Client: My target is ZnuA, the high-affinity zinc uptake system protein from Buchnera aphidicola: MIIHDMLIKIKPQKKKIIDHNLQEFKANLLKLDKDISTNFLPIKEKKYFTVQNIYKYFEKHYKLNSLGNFEKLSRVQVGARNLYEIKQDLLQKKATCIFTELQFNKNIIDTIIRGTNIRKGILDSIGIAIPLHKNSYLIFLLQLSNQYIRCLQTP

My starting design is a 64-residue minibinder: MLFFSKYVKEALKKVKKKLKKVDDDTEEDYIKALKDLREDIEKKGYYGSFDPVISITFALLGLP

How does it sit?

Consultant: The structures and the effects of every swap are computed predictions, not measurements. The binder's third helix makes much of the contact: Phe50 lies against target Ile126 and Phe140, Ile56 against target Ile3, Phe25 and Tyr137, and Leu60 against target Ile3, Leu7 and Leu22. Its first helix runs along target Met6 and Ile10, its second meets the target loop around Leu132, and its N-terminal loop sets Phe3 among target Tyr57, Phe58 and His61.

Client: What does the first step, V53R with L61I, do?

Consultant: It ranks far worse than the start. In the third helix, Val53 rests on target Ile3, which arginine only grazes, while position 61 shifts from target Ile18 to Leu7. A charge probably suits that nonpolar patch poorly, though either swap could be responsible.

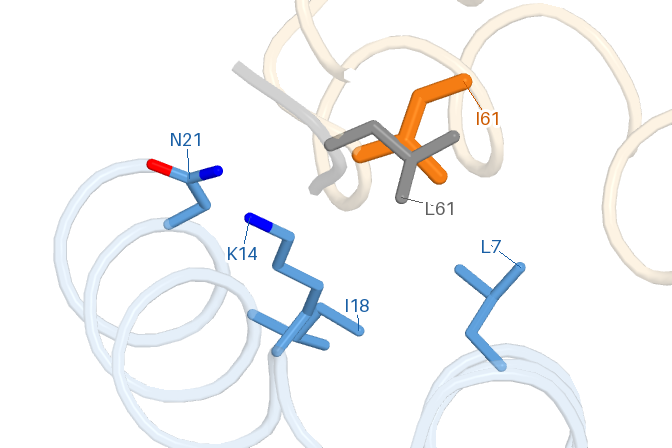
L61I, with the old side chain in gray, the new in orange, and target Leu7, Lys14, Ile18 and Asn21 in blue. The close-ups each come from a single predicted structure, whose polar contacts are dashed; some don't hold up in repeat predictions, and the text doesn't count them.

Client: And S5G with D25L?

Consultant: A large predicted loss. Binder loop residue Asp25 hydrogen-bonds to target Gln13. Leucine cannot, and lies against target Ile10 instead, while the first helix loses that residue, suggesting a shifted pose. Binder position 5 has no steady contact either way.

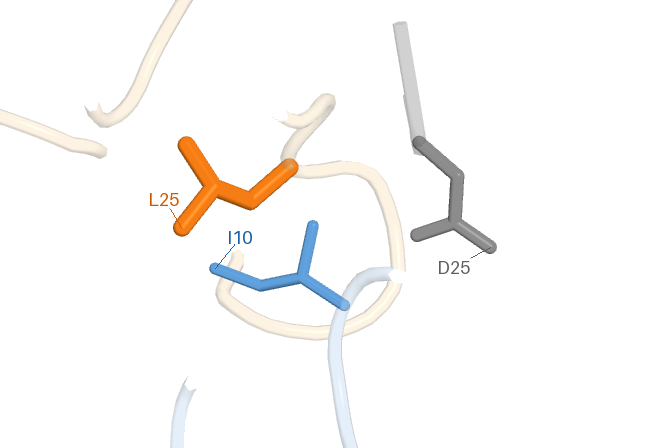
D25L near target Ile10, with the old binder laid onto the new pose.

Client: What about F4V with L61I?

Consultant: That ranks worse. Binder loop position 4 only brushes the target before and after. Ile61 trades target Ile18 for Leu7 and Lys14, and binder Leu63 loses its backbone bond to target Lys134. Isoleucine's branching may fit the helix less well, but its effect isn't isolated.

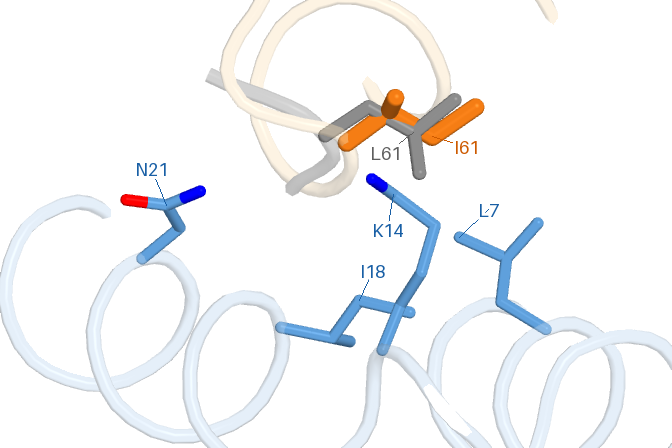
L61I beside target Leu7, Lys14, Ile18 and Asn21.

Client: How do D40E and D51N fare?

Consultant: They are predicted to be harmless, without a gain, so the start remains the running best. These positions, in the second and third helices, make no steady target contact in either form.

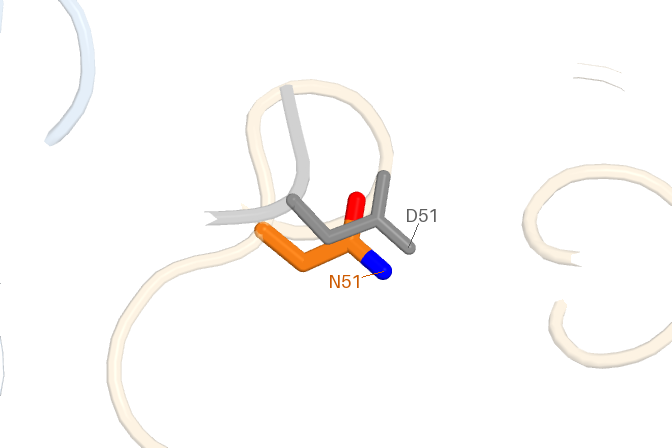
D51N, with no target residue close enough to be drawn.

Client: And K16E with E42I?

Consultant: A predicted gain, and both carry forward. In the first helix, Glu16 keeps lysine's contacts with target Met6 and Ile10 and adds a salt bridge to target Lys9. In the second, Ile42 keeps glutamate's contact with target Ile126 and also reaches Ile128. Better charge pairing, a nonpolar side chain against nonpolar partners, or both could explain it.

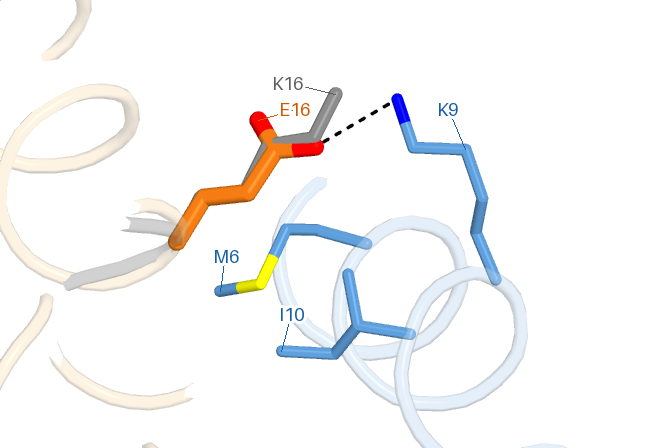
K16E beside target Met6, Lys9 and Ile10.

Client: What happens with F50Y and L60V?

Consultant: They are predicted to destabilize the complex greatly. The binder can no longer be placed reliably, so its new contacts are unknown. Both original third-helix residues occupy largely hydrophobic sites. Tyrosine may bring an unwelcome hydroxyl near target Ile126 and Phe140, and valine may be too short to span target Ile3, Leu7 and Leu22.

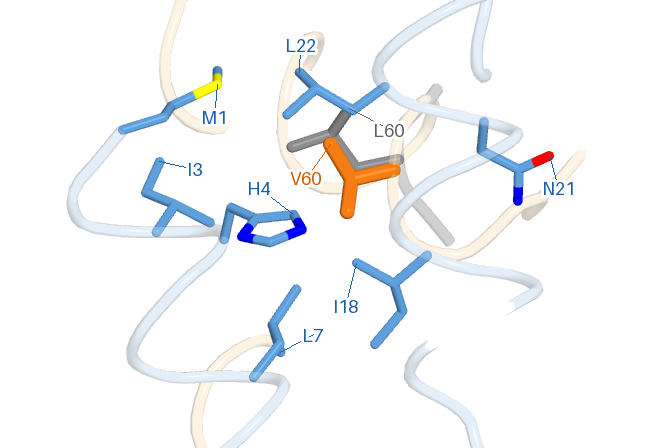
L60V with target residues including Ile3, Leu7, Asn21 and Leu22.

Client: Y30L with S49A?

Consultant: The ranking hardly moves, and neither is kept. Second-helix Tyr30 lies along target Lys11 and Lys14, which leucine only skims, so that packing seems dispensable. Binder position 49 stays at the fringe of the interface.

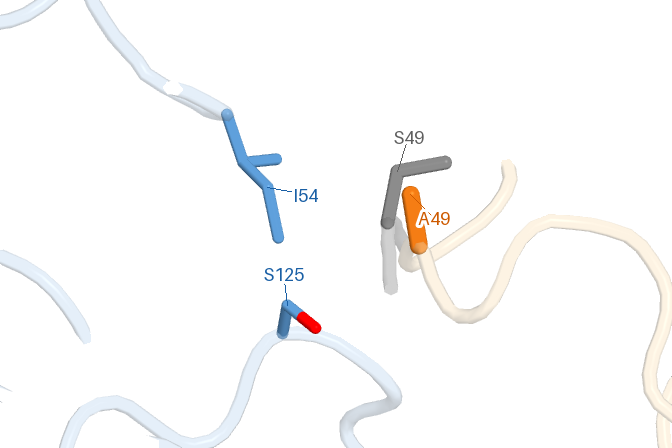
S49A near target Ile54 and Ser125.

Client: What about M1L and L63V, at the binder's two ends?

Consultant: They rank far worse, and the contacts don't readily explain it. Leu1 retains methionine's contacts around target Leu29, and Val63 retains the backbone bond to target Lys134. Elsewhere, binder Leu19 leaves target Ile10, and binder Leu61 moves from target Ile18 to Leu7.

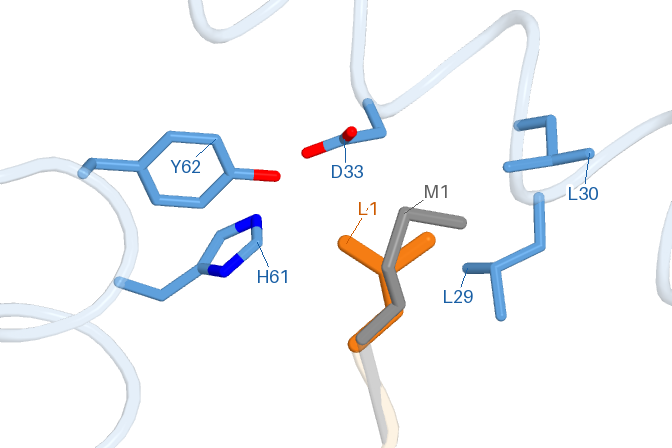
M1L beside target Leu29, Leu30, Asp33, His61 and Tyr62.

Client: And I56A with L63I?

Consultant: That pair is predicted to be very harmful. Third-helix Ile56 touches target Ile3, Phe25 and Tyr137, whereas alanine reaches only Phe25, probably leaving a hydrophobic gap. Binder Ile63 keeps its backbone bond, but it is beta-branched like the preceding valine and may share the blame.

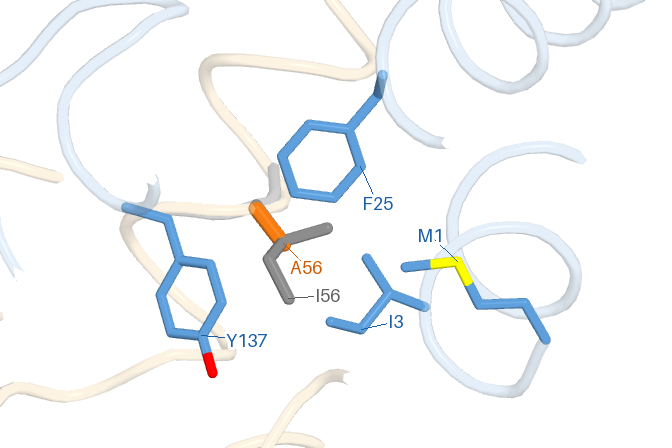
I56A among target Met1, Ile3, Phe25 and Tyr137.

Client: How about K35R with R38Y?

Consultant: Predicted to be neutral, and not kept. In the second helix, Tyr38 gives up arginine's hydrogen bonds to the backbone of target Gly127 and Ile130 but still leans on target Leu132, which position 35 now only grazes. Those bonds appear replaceable.

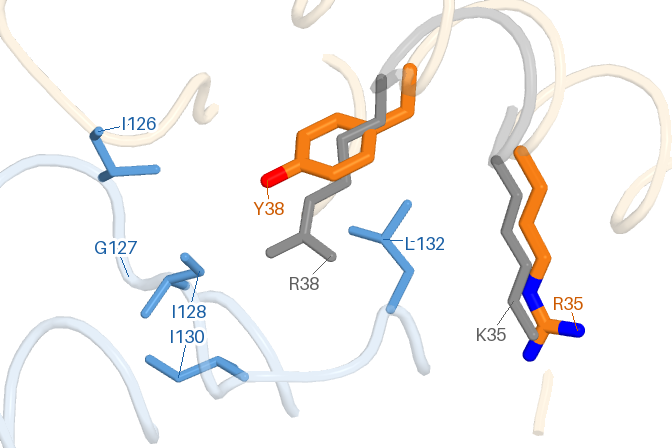
R38Y and K35R beside target Ile126, Gly127, Ile128, Ile130 and Leu132.

Client: What do F3H and L61Y do?

Consultant: They bring a large predicted loss. Binder Phe3 nestles among target Tyr57, Phe58, His61, Tyr62 and Leu141, while the more polar histidine hardly engages the target. Binder Tyr61 keeps target Ile18 and adds Leu7 and Lys11. Lost aromatic packing is a plausible cause, though tyrosine's bulk could matter too.

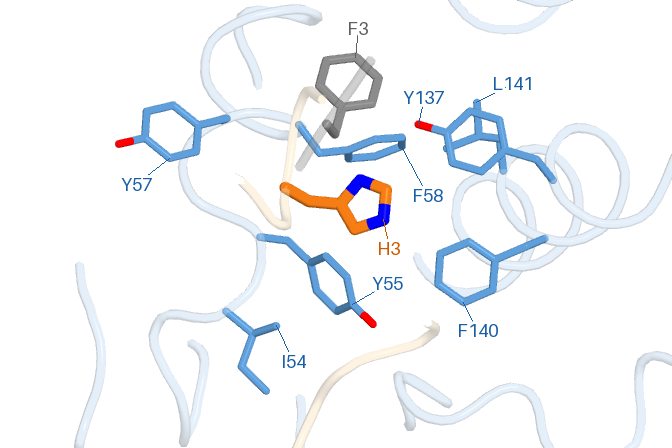
F3H with target residues including Tyr57, Phe58, Tyr137 and Leu141.

Client: And R38M with F50Q?

Consultant: This step ranks worse. Binder Met38 loses arginine's hold on the target loop, including Leu132. Binder Gln50 makes a backbone bond to target Ile126 but lacks phenylalanine's packing on Ile126, Gly127 and Phe140. Since the arginine's hydrogen bonds seemed replaceable, lost nonpolar contact is the likelier reason.

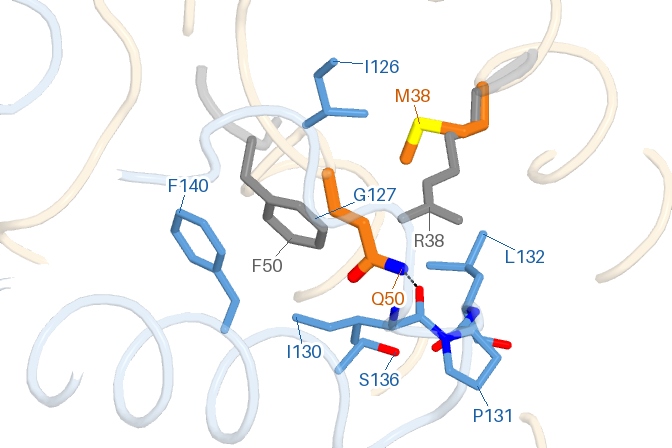
F50Q and R38M with target residues including Ile126, Gly127, Leu132 and Phe140.

Client: What about Y47T with D51Y?

Consultant: It ranks better and becomes the running best. Neither old residue has a steady target contact. Now loop residue Thr47 hydrogen-bonds to target Gln52 and touches Ile126. Third-helix Tyr51 lies against target Ile126, Gly127, Ile130, Leu132 and Phe140, and hydrogen-bonds to the Ile130 backbone. A ring with a polar tip seems well suited to hydrophobic side chains beside available backbone, though the swaps can't be credited separately. The binder's N-terminal loop also resettles, with Phe4 now against target Tyr55.

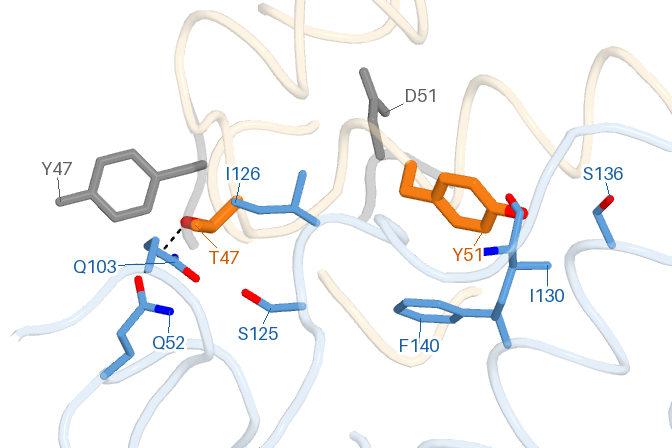
D51Y and Y47T with target residues including Gln52, Ile126, Ile130 and Phe140.

Client: M1H with K20R?

Consultant: No real predicted gain or loss, so neither stays. Binder Met1 rests on target Phe25, Lys26 and Leu29, while histidine makes only glancing contact. First-helix Arg20 still touches target Ile10, and sits near the like-charged target Lys9 without an evident net cost.

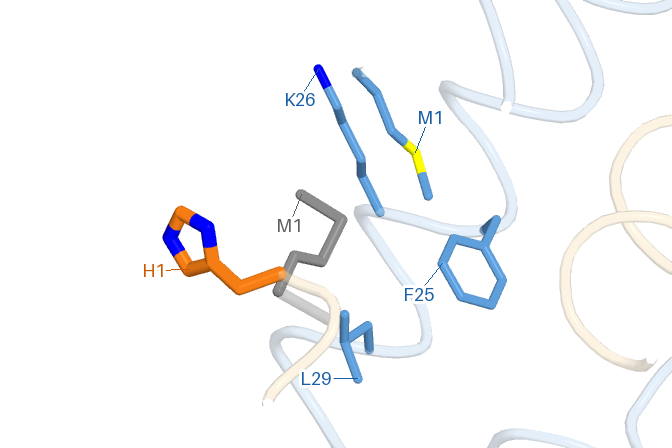
M1H near target Met1, Phe25, Lys26 and Leu29.

Client: And F4Y with K6Q?

Consultant: Together they are predicted to destabilize the complex. In the N-terminal loop, Phe4 sits among target Tyr55, Phe140, Leu141 and Leu144, but tyrosine moves to target Ile3, perhaps because its hydroxyl is hard to bury. Gln6 loses lysine's salt bridge to target Glu71 and its contact with target Ile54. Either change could unseat the loop.

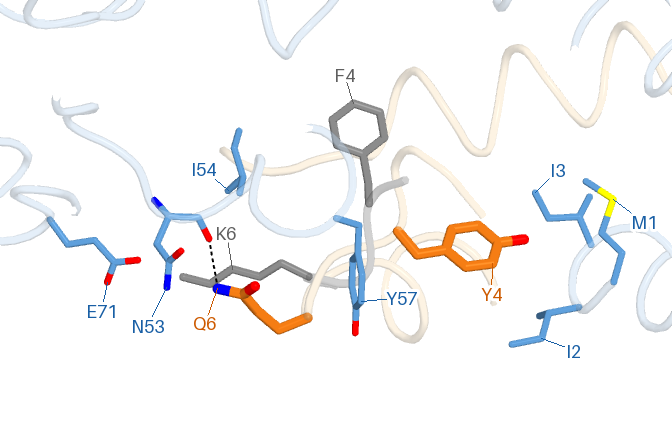
F4Y and K6Q with target residues including Ile3, Ile54, Tyr57 and Glu71.

Client: How do E16D and D24S compare?

Consultant: They rank about level with the running best, which stands. The shorter Asp16 keeps target Ile10 but loses Met6 and the Lys9 salt bridge, suggesting that bridge isn't essential. Binder loop position 24 has no steady contact either way.

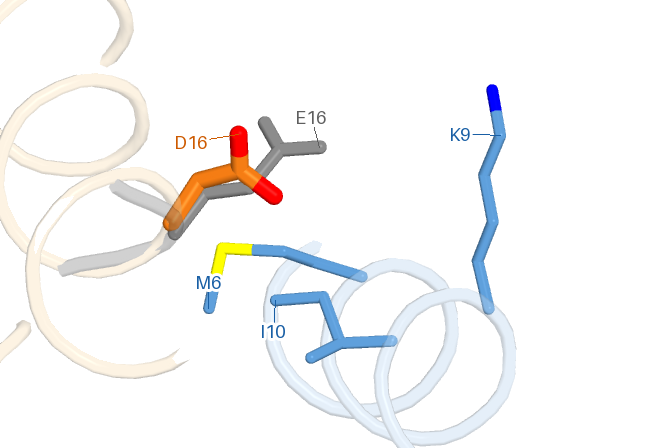
E16D beside target Met6, Lys9 and Ile10.

Client: And V15T with D24E?

Consultant: Predicted to be harmless, but not carried forward. First-helix Thr15, similar in shape to valine, still meets target Met6, and binder Glu24 finds no steady partner.

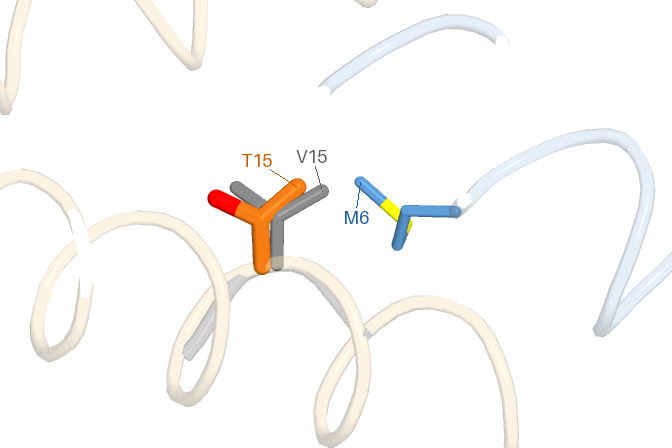
V15T beside target Met6.

Client: Which design is best overall?

Consultant: The one carrying K16E, E42I, Y47T and D51Y, which ranks far better than the start and has a confidently predicted interface: MLFFSKYVKEALKKVEKKLKKVDDDTEEDYIKALKDLREDIIKKGYTGSFYPVISITFALLGLP

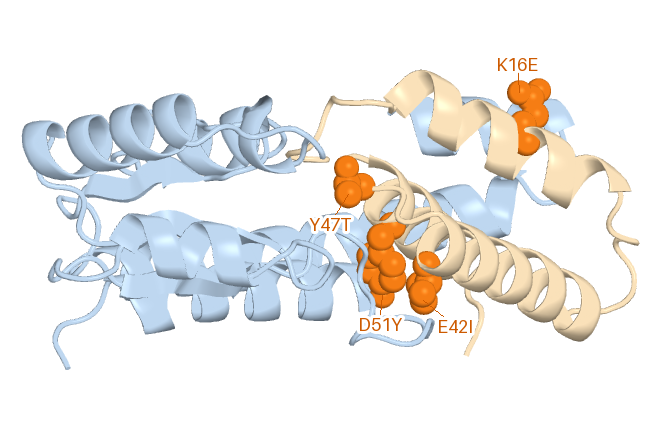
The whole final complex, with the target in pale blue, the binder in pale orange and the side chains that differ from the start as orange spheres.

Client: So what does this target want from a binder?

Consultant: The predictions favor broad hydrophobic contact, though paired swaps leave individual contributions uncertain. On the binder's third helix, they favor Val53, Ile56, Leu60 and Leu61 against the target's N-terminal helices. Toward the target loop from Ile126 to Leu132, they favor nonpolar Ile42 and aromatic, hydrogen-bonding Tyr51, with small polar Thr47 nearby. In the binder's N-terminal loop, they favor phenylalanines at 3 and 4, and Lys6 opposite target Glu71. Either acidic residue serves at binder position 16, and positions 15, 20, 24 and 30 tolerate the swaps tried.

They disfavor pairs that put polar or smaller side chains into the main hydrophobic sites, or that replace binder Leu61 or Leu63, as well as S5G with D25L. Both pairs replacing binder Phe50 also rank worse, although in the final model Tyr51 covers much of its former patch.